# Reading a nanobody interface on GrpE

## The surface under the binder

The target is the protein GrpE from a Microgenomates group bacterium. GrpE proteins are best known as nucleotide exchange factors for the chaperone DnaK. The binder is a nanobody, a single antibody domain that reaches its target mainly through three loops, CDR1, CDR2 and CDR3. Every structure and every effect on binding described here is computed by a model, not measured. Whether any of these designs binds in reality is unknown.

Target sequence: MSKTKPIPNLDQSVKIAELEDKLKRSLADYINLQNRIEREKESFVFLITVSIIAKLLEALDDFELAQSHLQDKGLEMAITKFKSTLSSFGLTPIDALGKDFDPATMECLEAASGAKNKVLSIRKAGYLLNNQCLRPAGVVVGQDLDTKSNTQPS

Starting nanobody sequence: EVQLLESGGGLVQPGGSLRLSCAASGRTLSTGLLAWFRQAPGKERELVSEIFYGVPLEYADSVKGRFTISRDNSKNTLYLQMNSLKPEDTAVYYCNAFVYDDGKLGTYWGQGTLVTVSS

Modelled complex:
Amino acid sequence: MSKTKPIPNLDQSVKIAELEDKLKRSLADYINLQNRIEREKESFVFLITVSIIAKLLEALDDFELAQSHLQDKGLEMAITKFKSTLSSFGLTPIDALGKDFDPATMECLEAASGAKNKVLSIRKAGYLLNNQCLRPAGVVVGQDLDTKSNTQPS
Amino acid sequence: EVQLLESGGGLVQPGGSLRLSCAASGRTLSTGLLAWFRQAPGKERELVSEIFYGVPLEYADSVKGRFTISRDNSKNTLYLQMNSLKPEDTAVYYCNAFVYDDGKLGTYWGQGTLVTVSS
């Protein structure tokens, strides 16, 4: 002989609400995990690209050194193509010559007599990747010698 | 913002060992591109070793088989185990990190720790 079905009581309603809250939390955790995975994937791809390009820049430095001695037209064309290829990945040279020294994109290798705080020369080319500093320009920075009177004796 | 602090340098006899540590504060390095560089007196700074996601990517030829790069995620610390040290390993050793987060590349260097290998 069956009786009427049990009516949910207040304790059952509390358990249902608790389970729904756990489900909402689990769904939120899943969404947060997906967002974190996407962010970490972006960082992974960018940082491995940084590592690869940084090594290629060492090769580029060597090619340019060799070209400074060889002055070969064919090598110059190859270097230009290599630079164009790197540029397609978002690599751009740091335009430091004649600018104010900027520690965000430059490393002072030497101070020399010249216009105060101005880049006098570039010893090692610096590069940005997607407008962010990958390798700072190695520069010689001017040191004002006003205390030594750079003008002729009057 | 990330601050890097090297430690573990010092004076050691040839053939000896040291372990350098680079403790990071401010941000975890678990997803960063991490490296050790060194600069001997009168020489350019050179890459010693590089690690990414726990995988060593490179060792300088002069240190292969003697040095081991590693990290401890729980301590947010990068290590360089240096064995069979030689006088030519004498240099200031620098910790370096590239961190890419929220579309921004951060490049961080420590202050350096001096390693001297001399009898």
């Amino acid at each position: 002989m069956s009786k009427t079905k049990p009516i949910p009581n207040l304790d059952q309603s509390v358990k249902i609400a608790e389970l729904e809250d756990k489900l909402k939390r689990s769904l939120a955790d899943y969404i947060n995990l997906q967002n974190r995975i996407e962010r970490e994937k972006e960082s992974f791809v960018f940082l491995i690209t940084v590592s690869i390009i940084a090594k290629l820049l060492e090769a580029l430095d060597d090619f340019e050194l060799a070209q400074s001695h060889l002055q070969d037209k064919g090598l110059e064309m190859a270097i230009t193509k290599f630079k164009s290829t790197l540029s397609s990945f978002g690599l751009t040279p740091i335009d430091a010559l004649g600018k104010d020294f900027d520690p965000a994109t430059m490393e002072c290798l030497e101070a020399a007599s010249g216009a105060k705080n101005k880049v006098l020369s570039i010893r090692k080319a610096g590069y940005l990747l997607n407008n962010q500093c990958l390798r700072p320009a190695g520069v010689v920075v001017g040191q004002d010698l006003d205390t030594k009177s750079n003008t002729q004796p009057s | 913002e990330v601050q890097l602090l090297e430690s573990g340098g010092g004076l050691v006899q040839p053939g000896g060992s040291l372990r350098l540590s680079c403790a990071a504060s401010g941000r975890t390095l678990s997803t960063g591109l991490l490296a050790w560089f060194r600069q001997a007196p009168g020489k350019e700074r050179e890459l010693v070793s590089e690690i990414f996601y726990g995988v060593p990517l490179e060792y300088a030829d002069s240190v292969k088989g003697r040095f081991t790069i590693s990290r401890d995620n729980s301590k947010n610390t990068l290590y360089l185990q240096m064995n069979s040290l030689k006088p030519e390993d004498t240099a200031v050793y620098y910790c370096n990190a590239f961190v890419y987060d929220d579309g921004k590349l951060g490049t961080y260097w420590g202050q350096g720790t001096l390693v001297t290998v001399s009898s």

Residues are numbered sequentially along each chain, not by an antibody scheme.

The binder covers one face of a target helix running from Glu40 to Lys55, plus a strand edge that includes Gln132 and Leu134. The helix offers greasy side chains (Phe44, Phe46, Leu47, Ile48, Val50) with charged residues around them: Glu40 and Glu42 towards one end, Lys55 at the other.

In the starting model, CDR1 places Thr31 against Glu40 and Leu33 against Leu47 and Ser51. CDR2 sets Phe52 and Tyr53 on Phe44, while its Glu50 and Glu58 sit near Lys55. CDR3 supplies Phe98, Tyr100 and Leu105, and the backbones of Tyr100, Gly103 and Leu105 hydrogen-bond to the target. This nanobody is the first parent.

## CDR1 and CDR3 over the helix

The first variant combines three swaps: Leu33Ala, Phe98Leu and Tyr100Ala. The predicted effect is negative, and the parent stays. In the parent, Leu33 rests on the target's Leu47 and Ser51, Phe98 on Val50 and Leu134, and Tyr100 on a stretch from Glu42 to Leu47. The model cannot place the variant with confidence, so its new contacts are unknown. All three replacements are smaller, and lost packing is a plausible reason, though no single swap can be blamed.

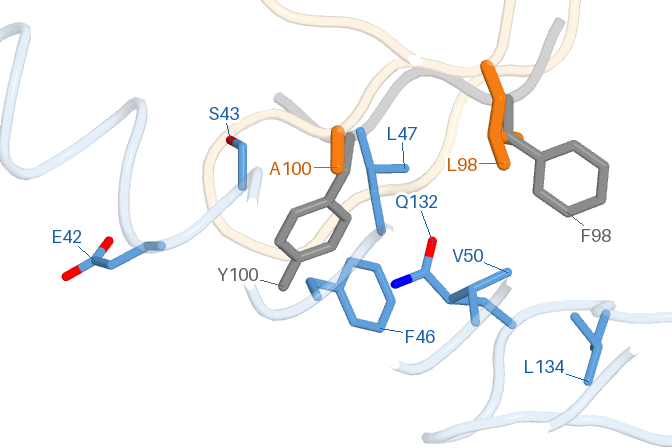
Tyr100Ala and Phe98Leu near target residues Glu42, Ser43, Phe46, Leu47, Val50, Gln132 and Leu134, with the old side chains in gray, the new ones in orange and the target in blue. In every panel, a dashed line is a polar contact in that particular model; the description keeps to bonds found in a majority of the models.

The next variant carries Gly32Asp, Leu33Val and Gly103Ser, and it comes out behind in the prediction. The parent is kept. Gly32 only grazes the target's Leu47, Leu33 packs beside it, and Gly103 bonds to Gln132 through its backbone. No trustworthy placement emerges for the replacements. One likely contributor is Asp32, which brings a charge close to greasy Leu47, but the three swaps are not separated.

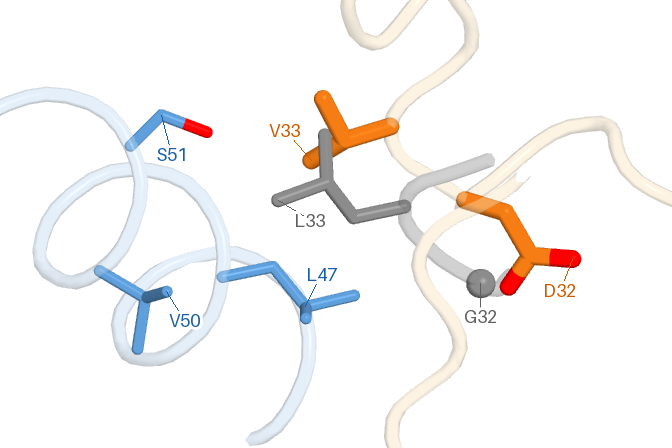
Leu33Val and Gly32Asp near target residues Leu47, Val50 and Ser51.

## CDR2 beside Phe44

Tyr53Trp is a single swap, and it is expected to hurt; the parent does not change. Tyr53 lies against the target's Phe44, an aromatic ring on a greasy side chain. Tryptophan is also aromatic, yet the model finds no reliable position for it. Its greater bulk may not suit the space that tyrosine fills.

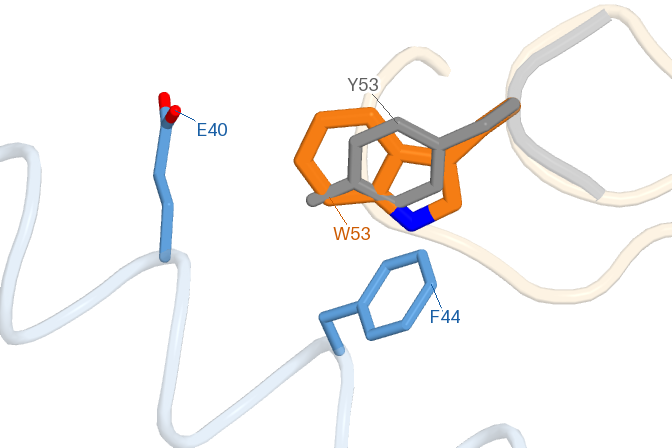
Tyr53Trp laid onto the parent's pose, near target residues Glu40 and Phe44.

Phe52Asp, Tyr53Phe and Leu105Ser come together in the following variant. It is computed to be unfavorable, so the parent remains. Phe52 packs on the target's Phe44, Leu47 and Ile48, while Leu105 covers Phe46 and Gln132. Where the new side chains would settle is unclear. Putting a charged residue and a small polar one where two greasy residues sat probably costs packing. The mildest swap, Tyr53Phe, cannot be judged in this company.

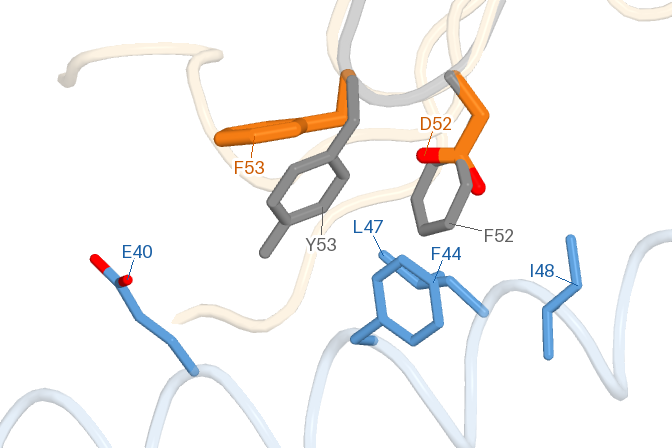
Phe52Asp and Tyr53Phe laid onto the parent's pose, near target residues Glu40, Phe44, Leu47 and Ile48.

Gly54Asp changes one CDR2 residue, and again the predicted effect is negative. The parent carries on unaltered. Gly54 has no lasting contact with the target, and the variant's own pose is not dependable, so the contacts do not explain the result. Aspartate does add bulk and charge where there was neither, which might disturb the loop.

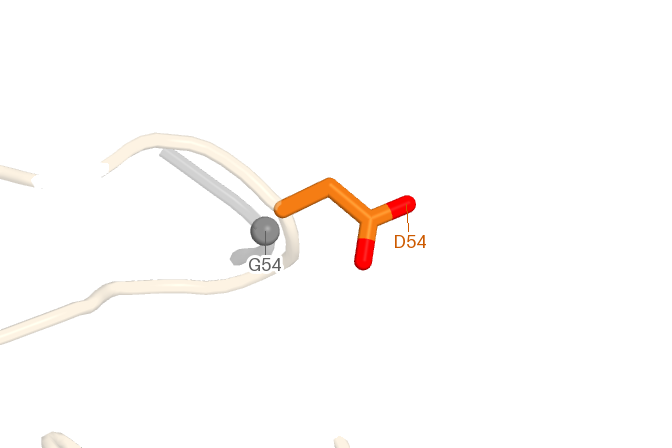
Gly54Asp laid onto the parent's pose, with no target residue close enough to be drawn.

## From Lys55 to Leu134

The next variant joins Glu58Lys, Phe98Tyr and Tyr100Trp. It falls behind in the prediction, and the parent is retained. Glu58 packs on the target's Lys55, so a lysine there sets positive charge near positive charge, a plausible source of repulsion. Phe98 and Tyr100 keep their aromatic character but change in polarity or size. With the pose unresolved, the swaps' shares in the loss cannot be told apart.

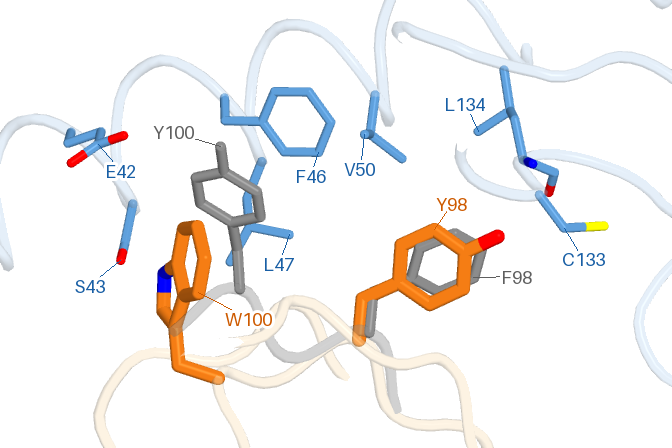
Tyr100Trp and Phe98Tyr laid onto the parent's pose, near target residues Glu42, Ser43, Phe46, Leu47, Val50, Cys133 and Leu134.

Leu33Phe, Glu50Pro and Phe98Leu form another triple, also expected to hurt. The parent is unchanged. Glu50 makes a hydrogen bond to the target's Ser51 and a salt bridge with Lys55. Proline has no charge to offer Lys55, so losing that pairing may matter. The model gives no firm contacts for the variant, and the larger Phe33 and smaller Leu98 could contribute too.

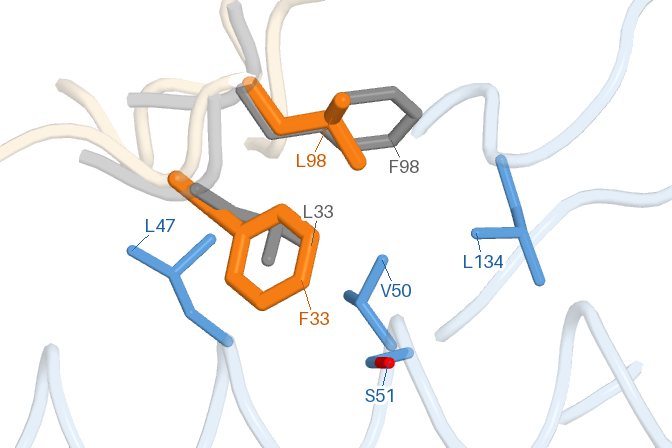
Leu33Phe and Phe98Leu laid onto the parent's pose, near target residues Leu47, Val50, Ser51 and Leu134.

## CDR3's glycines and Tyr53

Gly106Ser, a single swap near the end of CDR3, comes out ahead in the prediction, and the variant becomes the new parent. Neither Gly106 nor Ser106 holds a steady contact with the target. The model does show a new salt bridge elsewhere, between the binder's framework Glu44 and the target's Lys124. Opposite charges there could help, but nothing in the contacts shows how Ser106 would bring them together.

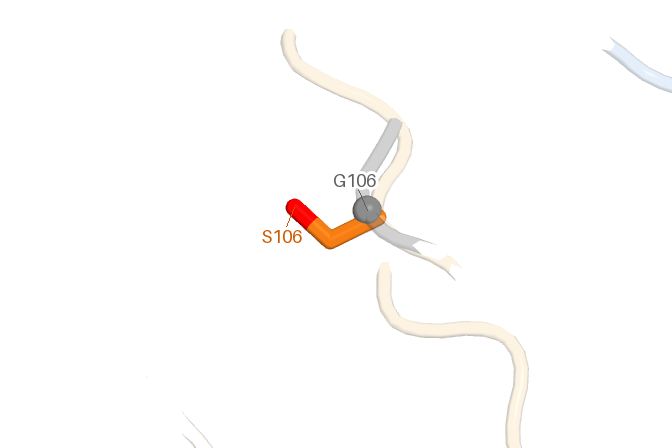
Gly106Ser, with no target residue close enough to be drawn.

Tyr53Asn returns to CDR2, and the predicted effect is strongly negative. The parent, now with Ser106, stays in place. The contact at stake is Tyr53's packing on the target's Phe44. Asparagine is smaller, polar and not aromatic, so it is poorly equipped to replace that packing. The model offers no confident view of what it does instead.

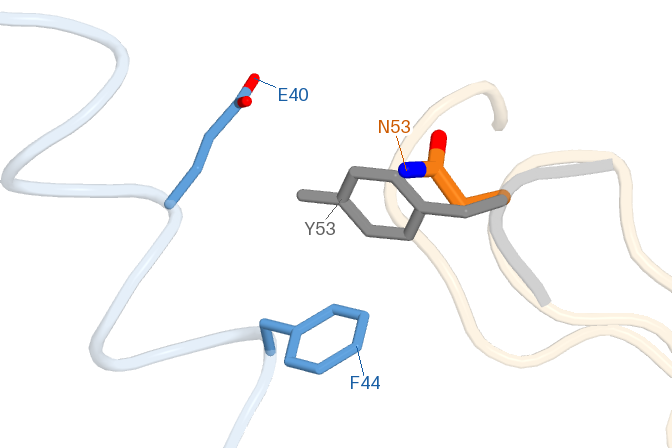
Tyr53Asn laid onto the parent's pose, near target residues Glu40 and Phe44.

Gly103Lys is computed to be favorable, and the variant carrying it becomes the parent. The backbone hydrogen bond from position 103 to the target's Gln132 is kept. The new side chain adds a salt bridge with the target's Glu42. An attraction between opposite charges, gained without losing the existing bond, is a reasonable explanation.

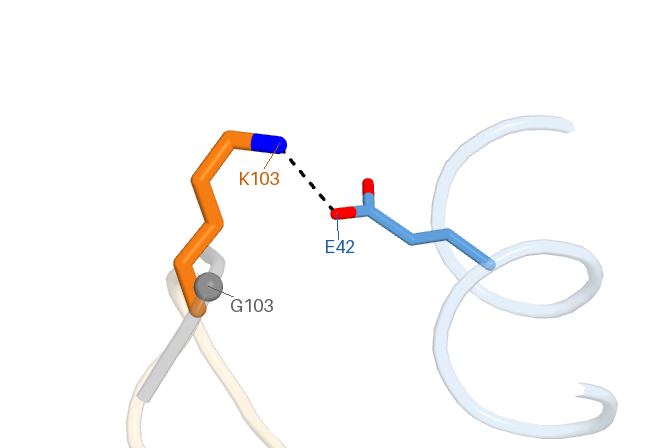
Gly103Lys near target residue Glu42.

## Phe52, Tyr100 and Leu105

Phe52Tyr adds a single hydroxyl group, yet it comes out far behind in the prediction, and the parent holds. Tyr52 still packs on the target's Phe44 and Leu47, and its side chain gains a hydrogen bond to the backbone of Phe44. In exchange, the contact with Ile48 disappears, as does neighboring Tyr53's packing on Phe44. The extra polar group seems to cost more greasy contact than its hydrogen bond repays.

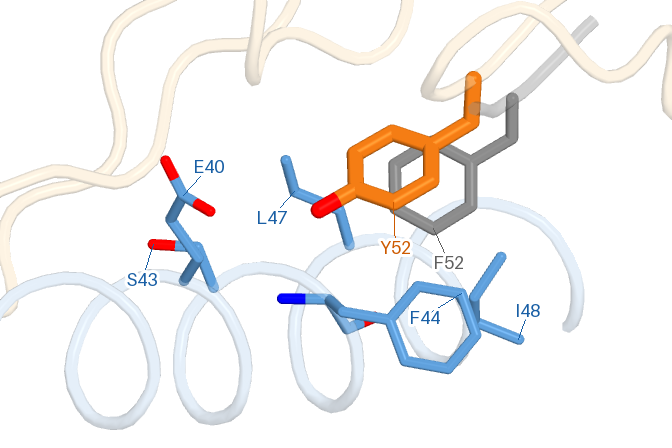
Phe52Tyr near target residues Glu40, Ser43, Phe44, Leu47 and Ile48.

Tyr100Trp now appears by itself, and it is expected to hurt badly. The parent is not replaced. Tyr100 packs on the target's Glu42, Ser43, Phe46 and Leu47, and its backbone hydrogen-bonds to Ser43. Tryptophan's placement is uncertain, but its larger ring system may be too bulky for this crowded spot.

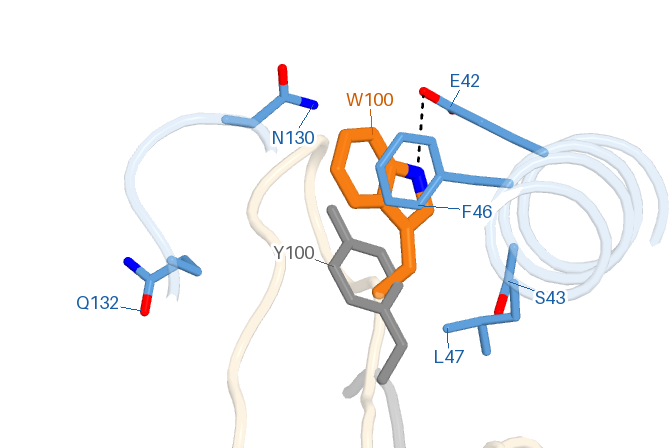
Tyr100Trp near target residues Glu42, Ser43, Phe46, Leu47, Asn130 and Gln132.

Leu105Pro is likewise strongly unfavorable in the computation, leaving the parent as it was. Leu105 works in two ways: its side chain packs on the target's Phe46 and Gln132, and its backbone hydrogen-bonds to Gln132. Proline's compact ring has less reach and stiffens the backbone, so both roles are probably at risk. The model's pose is too unsure to show which fails.

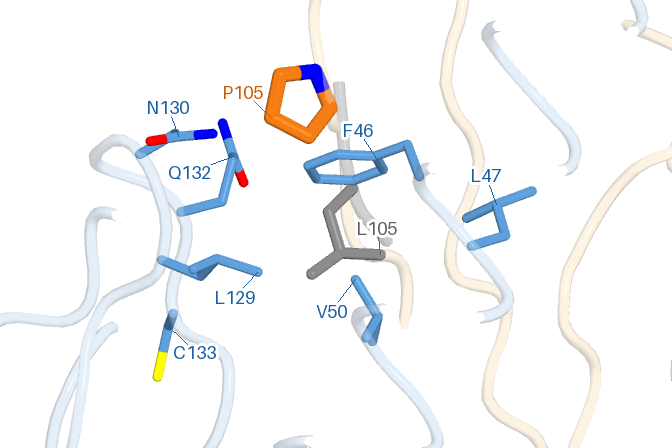
Leu105Pro near target residues Phe46, Leu47, Val50, Leu129, Asn130, Gln132 and Cys133.

## The Leu134 edge and the Phe44 patch

Gly32Ala, Pro56Ala and Phe98Arg arrive together, and the predicted effect is positive. All three pass into the new parent. Arg98 still packs on the target's Val50, and its side chain now hydrogen-bonds to the backbone of Leu134 where Phe98 had packed on that residue. Elsewhere, the binder's framework Arg45 gains a salt bridge with the target's Glu107. Ala32 and Ala56 make no steady contact. The added polar and charged interactions may explain the gain, but the swaps are not tested apart.

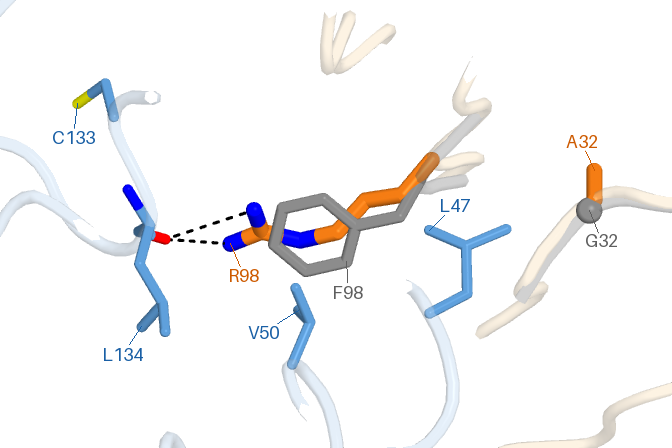
Phe98Arg and Gly32Ala near target residues Leu47, Val50, Cys133 and Leu134.

Phe52Ser is a single swap, and it comes out behind in the prediction; the parent stands. Phe52 covers the target's Phe44, Leu47 and Ile48, whereas Ser52 makes only slight contact with Phe44 and Ile48. A small polar side chain leaves much of that greasy patch uncovered, the likely reason for the loss.

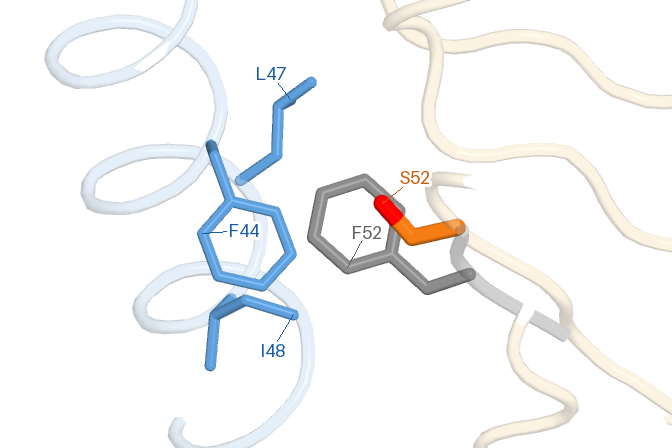
Phe52Ser near target residues Phe44, Leu47 and Ile48.

## The assembled interface

The overall best design is therefore the parent with Gly32Ala, Pro56Ala, Phe98Arg, Gly103Lys and Gly106Ser. It is predicted to bind far better than the starting nanobody, and its modelled interface is confident.

Best design sequence: EVQLLESGGGLVQPGGSLRLSCAASGRTLSTALLAWFRQAPGKERELVSEIFYGVALEYADSVKGRFTISRDNSKNTLYLQMNSLKPEDTAVYYCNARVYDDKKLSTYWGQGTLVTVSS

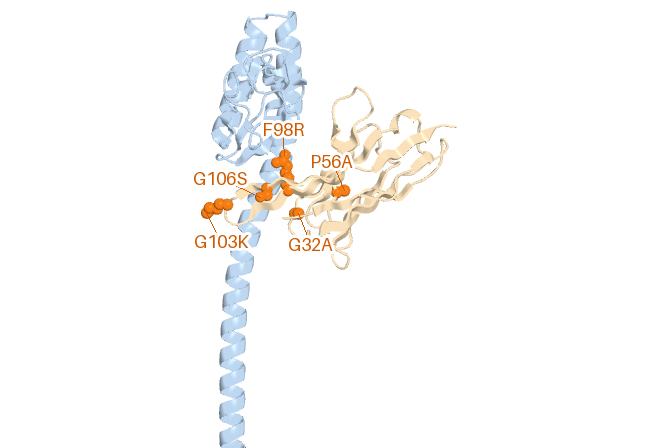
The whole complex, with the target in pale blue, the binder in pale orange and the side chains that differ from the start as orange spheres.

## What this target wants from a binder

The predictions favor a greasy, aromatic center. Position 52 is best kept as phenylalanine: tyrosine and serine each lose ground alone, and aspartate does so in company. Position 53 favors tyrosine on the target's Phe44 over tryptophan or asparagine, with phenylalanine unresolved. Tyrosine also looks best at 100, where tryptophan fails alone and alanine in a group. Leucine at 105 should stay, with proline the clearest swap to avoid.

Around that center, the predictions favor matched charge. Lysine at 103 suits the target's Glu42. Glutamates at 50 and 58 suit Lys55, and the best model pairs Glu58 with it in a salt bridge, although their replacements were tried only in groups. Arginine at 98 looks promising, with the same caution.

Leu33 packs well in the model, but its replacements were never tested alone. Positions without steady contacts still deserve care: serine at 106 is favored and aspartate at 54 is not, and the contacts explain neither.